An antibody Fv against a ComEA family protein from Chromohalobacter

The target is a DNA-binding protein of the ComEA family from Chromohalobacter, and the sequence used here may represent a single domain of it.

Target sequence: MSVVESTGSKSAGSECVNINKATLKRLDELPHIGPARAEAVINARPYQGVEGLTRVSGIGPSRLEDIKASGMVCSL

The site centres on a helical stretch from Ser62 to Ser70, which carries the acidic residues Glu65 and Asp66 and the small Ala69. Alongside it lie the segment from Asp28 to Ile33 and the C-terminal loop from Gly71 to Ser75, with Cys16 and Val50 nearby. The binder is an antibody Fv made of a heavy (VH) and a light (VL) variable domain.

Starting design: VH: EVQLVESGPALVKPTQTLTLTCSFSGFSASAPRTGVSWIRQPPGKALEWLALINLGAFLEYITYSSSLKTRLTISKDTSKSQVVLTMTNMDPVDTATYYCARTTVGKSIRSYYFDLWGRGTLVTVSS VL: QPVLTQPPSASGTPGQRVTISCSGSSSNIGSNGVSWYQQVPGTAPKLLIYGNSNRPSGVPDRFSGSKSATSASLAISGLQSEDEADYYCAAKDSSGSNELVFGGGTKLTVL

A model of the two together, with the target as the first chain:
């Protein structure tokens, strides 16, 4: 993970992870999501809300909370 | 310089609502895997976590201490680099030093940790 | 009572190794990473350990953390007088609405 500049903020608006459109590489950056799980996320598309991620093996309610808390996911 | 600073009243009366502001600087108000927590410590007693809000600009995430959730509201103002906590119906047992702390959400280990703390502000609740 | 249990006090002499335990359950320490904090009296807490065993920059390597099952341990080797402080463990608790919990704290006395 690259270091964020200490004096400025990057706009998170151009960089959010859209779980319906994001590349495998972008999905891999989310908590609890490695390459294999990122493929499973793609295979279970489309999602009507972030809560749909619980259809993916290994993403239960608690891990979904961590993904939400990361602040990386787009609103759907 | 990276810091968080708590501000608010030093004294409140029982039943009043406490409003605390955490002003932070030196890090992004929209950084990924970053949030702000409020934590309190009654004199001579243990730390108690109160609430967390993420700083991401997209999907907002808030969680509260289950024992206090009906009394707490946390919010953020990204343009001011501020996080605000309100706590209703204050009681003398709520007398404590209140801290805000930067909270990091770990990627590969299910961990949340407080890597930067404000100096704290003492709030006394006295009738 | 705190969800995570720590001994209320510990002591040692300079140069000794001391350990501070933190007992939890499957829903917190058993499932989630542990962090440790040092609080010198009159000051804010400072992060010592995160993710069970990682030290942030600036924390001496004589501080180490470990976890086994539902318990965590902070070890301080080569004890020094400035290590006299309160120590807290913390973890996420996943048993209900996800919340963060602290241990009750351990007061470490040197000599």
């Amino acid at each position: 993970m690259s270091v964020v500049e200490s004096t400025g903020s990057k706009s998170a608006g151009s960089e959010c992870v859209n779980i319906n459109k994001a590349t495998l590489k972008r999905l891999d950056e989310l908590p609890h999501i490695g390459p294999a799980r990122a493929e499973a996320v793609i295979n279970a598309r489309p999602y009507q809300g972030v809560e749909g991620l619980t259809r993916v093996s290994g993403i239960g309610p608690s891990r979904l909370e961590d993904i939400k808390a990361s602040g990386m996911v787009c609103s759907l | 310089e990276v810091q968080l600073v708590e501000s608010g009243p030093a004294l409140v009366k029982p039943t009043q609502t406490l409003t605390l502001t955490c002003s932070f600087s030196g890090f992004s108000a929209s950084a990924p895997r970053t949030g702000v927590s409020w934590i309190r410590q009654p004199p001579g007693k243990a730390l108690e976590w109160l609430a967390l809000i993420n700083l991401g600009a997209f999907l907002e995430y808030i969680t509260y201490s289950s024992s206090l959730k009906t009394r707490l509201t946390i919010s953020k103002d990204t343009s001011k680099s501020q996080v605000v906590l309100t706590m209703t119906n204050m009681d003398p047992v709520d007398t404590a030093t209140y801290y805000c702390a930067r909270t990091t959400v770990g990627k590969s280990i299910r961990s949340y940790y407080f890597d930067l703390w404000g100096r704290g502000t003492l709030v006394t609740v006295s009738s | 009572q705190p969800v995570l249990t720590q001994p209320p006090s510990a002591s040692g002499t300079p140069g000794q190794r001391v350990t501070i335990s933190c007992s939890g359950s499957s829903s917190n320490i058993g499932s989630n990473g542990v962090s440790w904090y040092q609080q010198v009296p009159g000051t804010a807490p400072k992060l010592l350990i995160y993710g069970n065993s990682n030290r942030p920059s600036g924390v001496p390597d004589r501080f180490s953390g470990s976890k086994s099952a539902t318990s965590a341990s902070l070890a301080i080797s080569g004890l020094q007088s400035e290590d006299e402080a309160d120590y807290y463990c913390a973890a996420k608790d996943s048993s209900g609405s996800n919340e963060l919990v602290f241990g009750g704290g351990t007061k470490l006395t040197v000599l």

Numbering runs sequentially along each chain and follows no antibody scheme. Binder residues carry the prefix VH or VL, and all other residues belong to the target. Every structure and every statement about binding here comes from computation, not from experiment. Each round alters the best design so far, called the parent, and is judged against it.

Round 1. In the presence of VH Y61N, predicted binding to the target appears diminished. In the parent, VH Tyr61 of CDR-H2 donates a hydrogen bond to Glu65 and lies against Glu65, Lys68 and Ala69. The variant cannot be placed reliably on the target, so its contacts are unknown. Asparagine can also form hydrogen bonds, but it probably lacks the reach and the broad face with which tyrosine covers this helix. The starting design remains the parent.

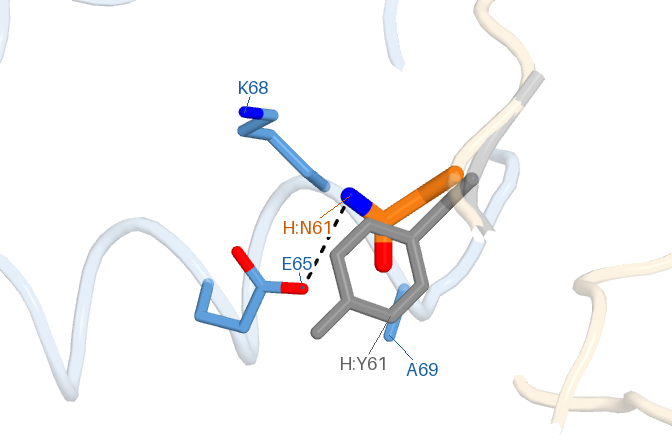
VH Y61N beside Glu65, Lys68 and Ala69, with the old side chain in gray, the new one in orange and target residues in blue. Only one of the repeated predictions is pictured each time, with dashes for its possible hydrogen bonds; the text counts only contacts that most of the models share.

Round 2. Under VH G26L, S30N and Y61S, the predicted affinity moves downward. Neither VH Gly26 nor VH Ser30, both in CDR-H1, makes a persistent contact in the parent, and the variant again yields no dependable model of the complex. Serine keeps a hydroxyl group but lacks the ring that carries it out to Glu65. Loss of VH Tyr61 is a plausible cause in view of round 1, although the substitutions cannot be separated. None is retained.

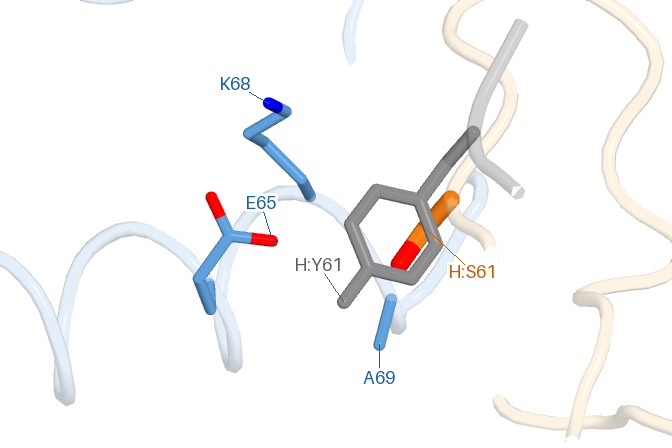
VH Y61S, shown with Glu65, Lys68 and Ala69.

Round 3. The predicted effect of VL K92R on binding, judged against the parent, is an improvement. VL Lys92, in CDR-L3, forms a salt bridge with Asp66 and hydrogen bonds to the side chain and backbone of Ser62. Arginine keeps only the salt bridge. Elsewhere, VH Val105 meets Asp66, VH Lys107 bonds to the backbone of Leu30, and VH Arg33 exchanges its contacts with Glu29 and Met72 for one with Pro31. VH Arg110 loses its hydrogen bond to Ser62. The benefit may therefore come from a resettling of the heavy-chain loops while the charge pairing is preserved. This variant becomes the parent.

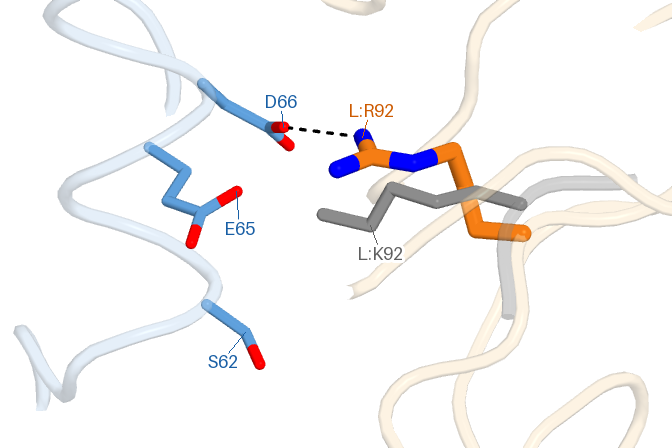
VL K92R, shown with Ser62, Glu65 and Asp66.

Round 4. With VH Y112V, binding is predicted to be weaker than for the parent. VH Tyr112, in CDR-H3, rests against Ala69, whereas the shorter valine makes no lasting contact with the target. The hydrogen bonds from VH Ser108 to His32 and from VL Asn98 to Glu65 also disappear, as does a contact between VH Arg110 and Arg63, although VH Phe58 picks up Met72. Because alanine projects so little from a helix, a large side chain is probably needed to reach it from here. The tyrosine stays.

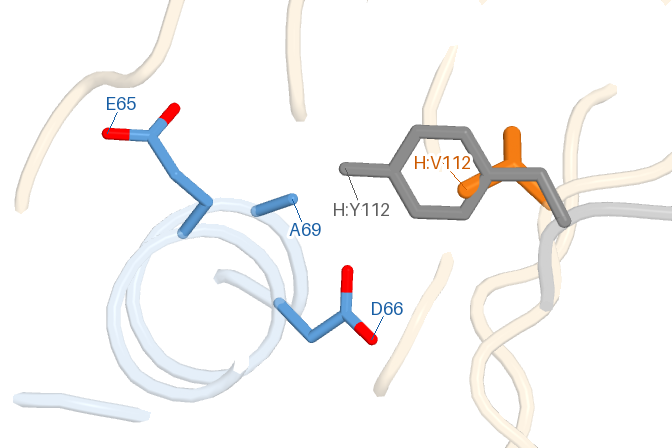
VH Y112V, shown with Glu65, Asp66 and Ala69.

Round 5. In the presence of VH F58Q, modelled binding appears enhanced. VH Phe58, in CDR-H2, lies against Glu15 and Cys16. Glutamine keeps the contact with Cys16, adds Cys74 and forms a hydrogen bond to the backbone of Ser75. Its flexible chain and terminal amide seem well suited to a loop with exposed peptide groups, which a phenyl ring cannot satisfy. The gain comes despite the loss of a main-chain hydrogen bond between VH Leu59 and Val73 and of the contact between VH Arg110 and Arg63. The substitution is carried forward.

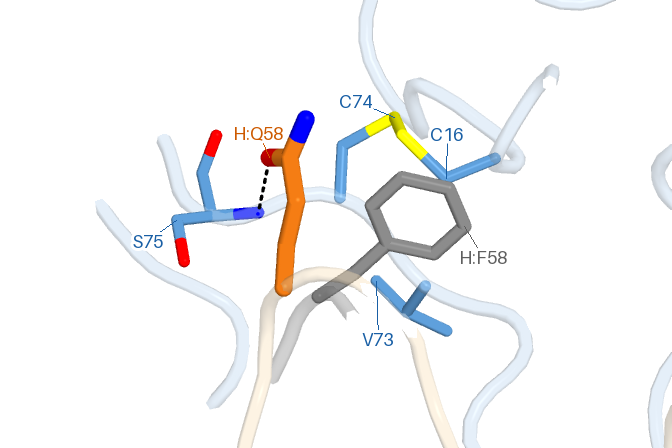
VH F58Q near Cys16, Val73, Cys74 and Ser75, with the old binder superimposed on the new pose.

Round 6. Under VH R110P, the computed affinity moves downward. VH Arg110, in CDR-H3, touches His32 and Ser62 and forms a salt bridge with Asp66. Proline retains only the contact with His32, and the Fv changes position on the target. VH Arg33 returns from Pro31 to Glu29 and Met72, while VH Leu59 leaves Lys68 and VH Val105 leaves Asp66. The missing positive charge is a likely cause, but proline also restricts the backbone and may distort the loop. The parent is unchanged.

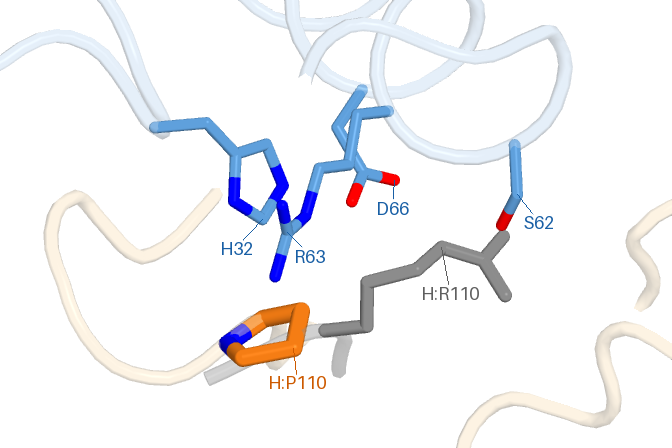
VH R110P, shown with His32, Ser62, Arg63 and Asp66.

Round 7. The predicted effect of VH R33N on binding is a large reduction. VH Arg33, in CDR-H1, lies against Pro31 and makes a main-chain hydrogen bond with Ser70. Asparagine preserves that bond, which needs no particular side chain, but no longer reaches Pro31. The binder sits differently, and VH Lys107 loses its contact with Leu30 and its bond to the backbone of Ile33. A new hydrogen bond from VH Tyr112 to Asp66 does not compensate. The long arginine side chain thus seems to help seat the Fv against the segment around Pro31, and it is kept.

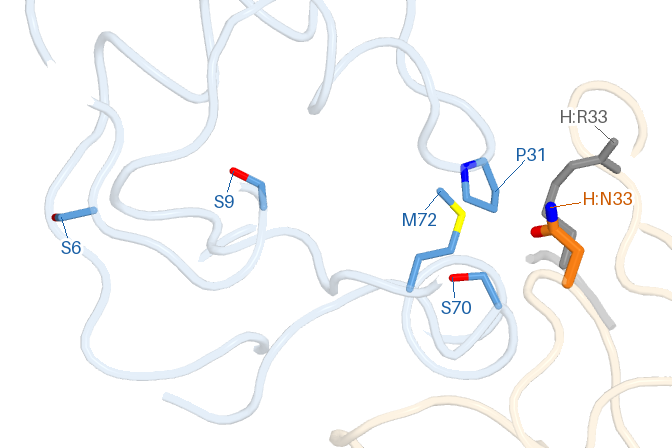
VH R33N, shown with Ser6, Ser9, Pro31, Ser70 and Met72.

Round 8. With VH G35L, VH A57S and VL E99Y, predicted binding comes out stronger than for the parent. The new side chains touch very little. VH Leu35, in CDR-H1, grazes Ala69, which the glycine did not. VH Ser57, in CDR-H2, only brushes Gly71, as the alanine did, and VL position 99, in CDR-L3, stays clear of the target in both designs. Elsewhere, VH Leu59 moves from Lys68 to Cys74 and Ser75, and VH Tyr112 gains a hydrogen bond to Asp66. The effect may be indirect, through support of the loops, and no single substitution can be credited. All three enter the parent.

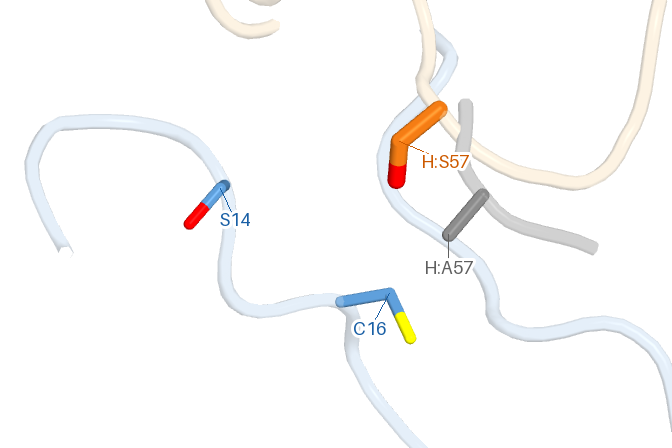
VH A57S, shown with Ser14 and Cys16.

Round 9. In the presence of VH N54G, predicted binding appears essentially unaffected. VH Asn54, in CDR-H2, bonds to the backbone of Lys68 and touches Ala69, and glycine does neither. VH Arg33 gains contact with Ser70 and VH Arg110 bonds to the backbone of Ser62, while the contacts of VH Leu59 with Cys74 and of VH Arg110 with His32 lapse. These changes may offset one another, or the asparagine may contribute little, since an interface hydrogen bond often merely replaces one made to water. The parent is retained.

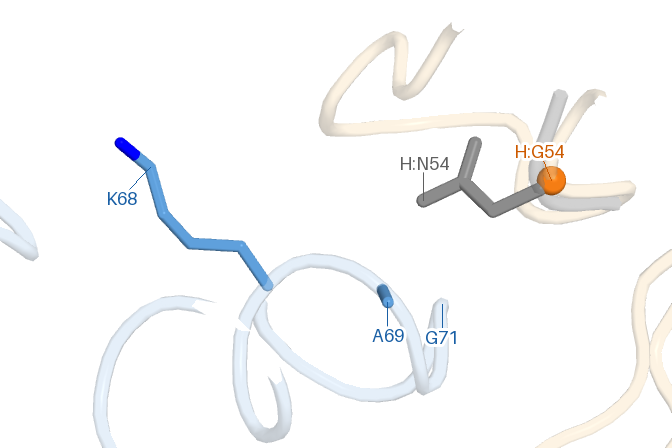
VH N54G, shown with Lys68, Ala69 and Gly71.

Round 10. Under VH G26V, S57H and Y61Q, the predicted affinity moves sharply downward. VH positions 26 and 57 give up their marginal contacts with Glu5 and Gly71, respectively. VH Gln61 still meets Lys68 and Ala69 but loses all interaction with Glu65. VH Arg33 now touches Ser70 without its main-chain hydrogen bond, VH Asn54 slides from Ala69 to Gly71, and VH Lys107 gains a salt bridge with Asp28. The result agrees with a need for tyrosine at VH position 61, although the other substitutions may share the responsibility. The variant is discarded.

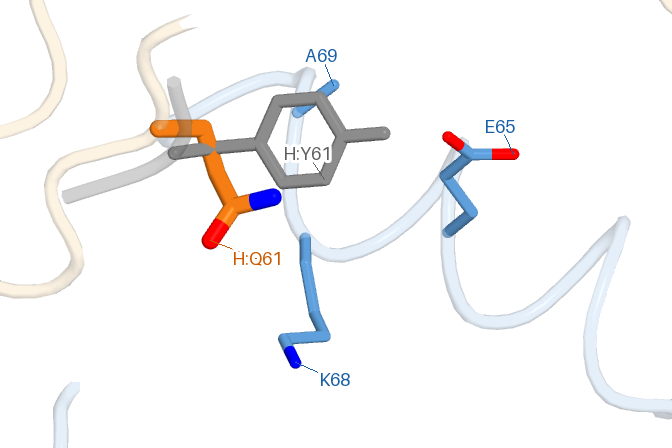
VH Y61Q, shown with Glu65, Lys68 and Ala69.

Round 11. The computed effect of VL L100I on binding is roughly neutral. This CDR-L3 residue has no sustained contact with the target as either leucine or isoleucine. An exchange between hydrophobic side chains of equal size, away from the contact surface, probably leaves the loop much as it was. The leucine stays.

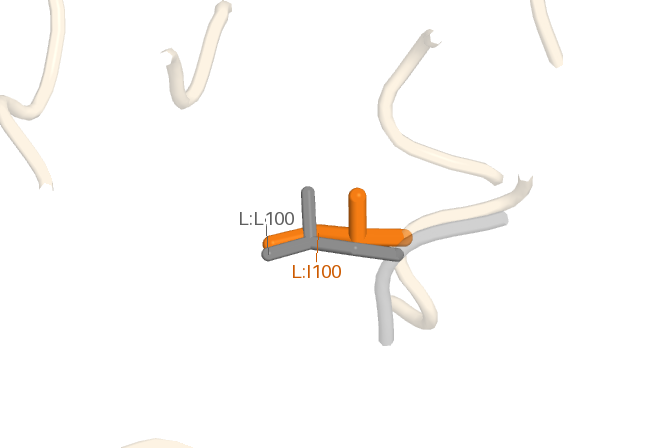
VL L100I, with no target residue near enough to be drawn.

Round 12. With VH K107E, VH R110V and VL R92D, predicted binding comes out far weaker than for the parent. VH Lys107, in CDR-H3, normally lies along Glu29 and Leu30 and bonds to the backbone of Asp28, Leu30, His32 and Ile33. VH Arg110 supplies a salt bridge to Asp66, whereas VL Arg92 by now only skims Ser62 and Asp66. No trustworthy pose is found for the variant. Replacing three basic residues with two acids and a valine probably causes repulsion from the acidic site, but the share of each is unknown. The parent stands.

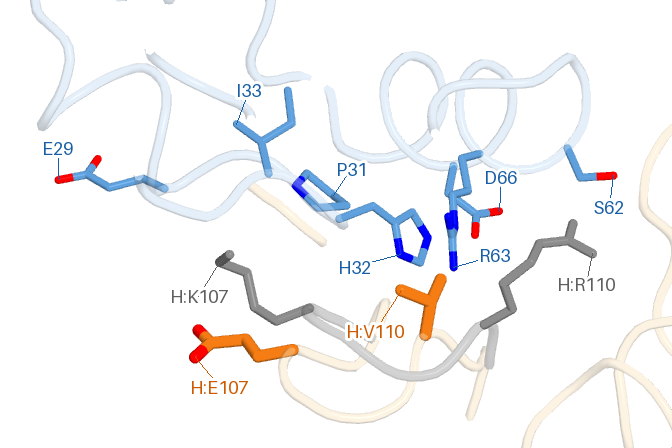
VH R110V and K107E near Glu29, Pro31, His32, Ile33, Ser62, Arg63 and Asp66, with the variant superimposed on the earlier design's pose.

Round 13. In the presence of VH L35F, modelled binding appears greatly diminished. Where leucine grazes Ala69, phenylalanine makes faint contact with Ala69, Ser70 and Gly71, and the Fv is displaced. VH Pro32 loses Met72, and VH Arg33 loses both Pro31 and its main-chain bond with Ser70. New contacts from VH Ile109 to Pro31 and Asp66, and a restored bond between VH Leu59 and Val73, do not make up the difference. The space at the end of the helix appears to admit leucine but not a rigid aromatic ring, and leucine is retained.

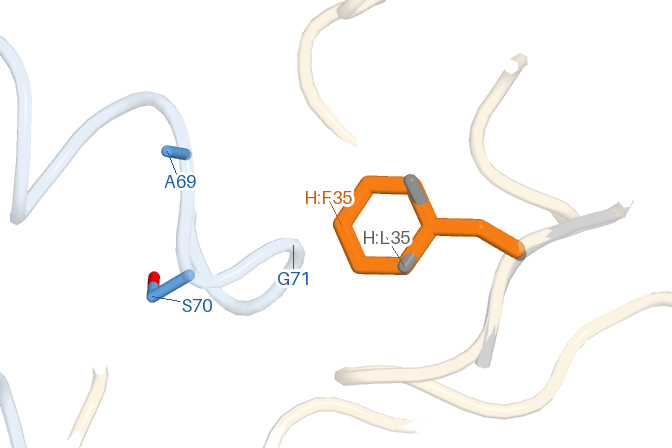
VH L35F near Ala69, Ser70 and Gly71, with the old binder superimposed on the new pose.

Round 14. Under VH S30H, the predicted affinity hardly moves. VH Ser30 has only a glancing contact with Gly13, which histidine does not maintain, and VH Leu59 loses touch with Cys74. The position lies at the rim of the interface, where a larger side chain can presumably point into solvent. The substitution is not adopted.

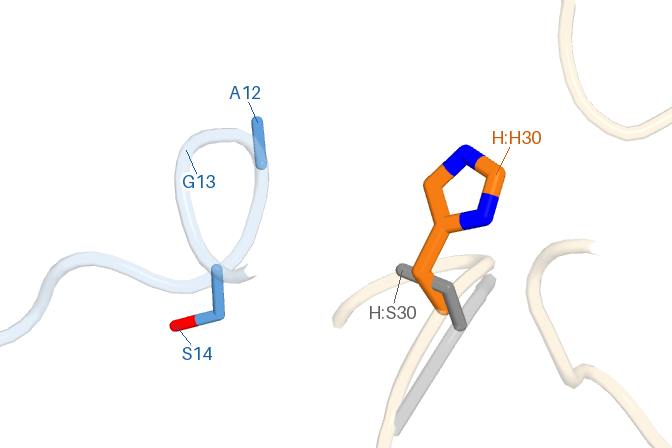
VH S30H, shown with Ala12, Gly13 and Ser14.

Round 15. The predicted effect of VH K107H on binding is a reduction. Histidine keeps the hydrogen bonds to the backbone of Asp28, Leu30, His32 and Ile33 and still touches Glu29, but it no longer lies against Leu30. VH Val105 leaves Asp66 and VH Ser108 loses its bond to His32, while VH Arg33 regains Met72. Lysine is flexible and positively charged, so it probably suits this cluster of backbone carbonyls better than a rigid, mostly neutral imidazole. The parent is kept.

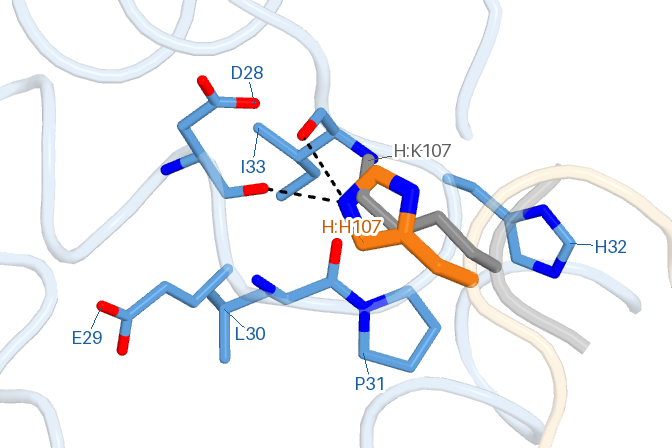
VH K107H, shown with Asp28, Glu29, Leu30, Pro31, His32 and Ile33.

The best design overall is the one from round 8, which carries VH G35L, A57S and F58Q together with VL K92R and E99Y. It is predicted to bind far better than the starting design, and its interface is modelled with moderate confidence.

Final design: VH: EVQLVESGPALVKPTQTLTLTCSFSGFSASAPRTLVSWIRQPPGKALEWLALINLGSQLEYITYSSSLKTRLTISKDTSKSQVVLTMTNMDPVDTATYYCARTTVGKSIRSYYFDLWGRGTLVTVSS VL: QPVLTQPPSASGTPGQRVTISCSGSSSNIGSNGVSWYQQVPGTAPKLLIYGNSNRPSGVPDRFSGSKSATSASLAISGLQSEDEADYYCAARDSSGSNYLVFGGGTKLTVL

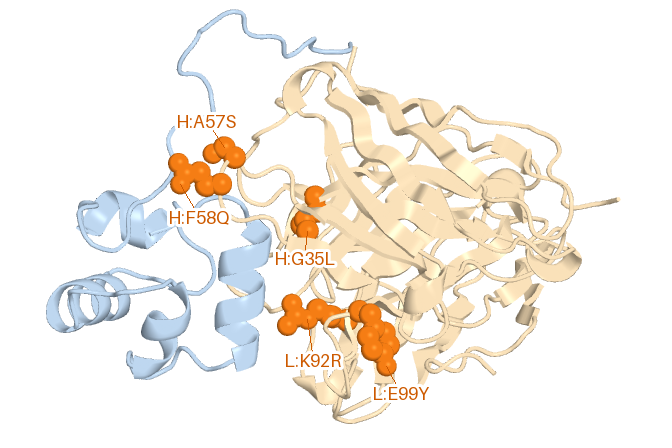
The whole final complex, with the target in pale blue, the binder in pale orange and the side chains that differ from the start as orange spheres.

Against this target, the predictions favor an interface carried by the heavy chain. The helix bearing Glu65, Asp66 and Ala69 is best covered by tyrosines at VH positions 61 and 112, whose rings provide surface and whose hydroxyls reach the acids. Long, basic side chains are preferred at VH Arg110, which pairs with Asp66, at VH Lys107, which engages the backbone from Asp28 to Ile33, and at VH Arg33, which reaches Pro31. Arginine is also favored over lysine at VL position 92, though its direct contact ends up slight. The C-terminal loop suits a flexible polar residue, VH Gln58, next to the hydrophobic VH Leu59. VH positions 30 and 54 and VL position 100 tolerate the replacements tried. The predictions argue against shortening the tyrosines or the basic side chains, putting proline into CDR-H3 at VH position 110, turning the basic face acidic, or placing an aromatic ring at VH position 35.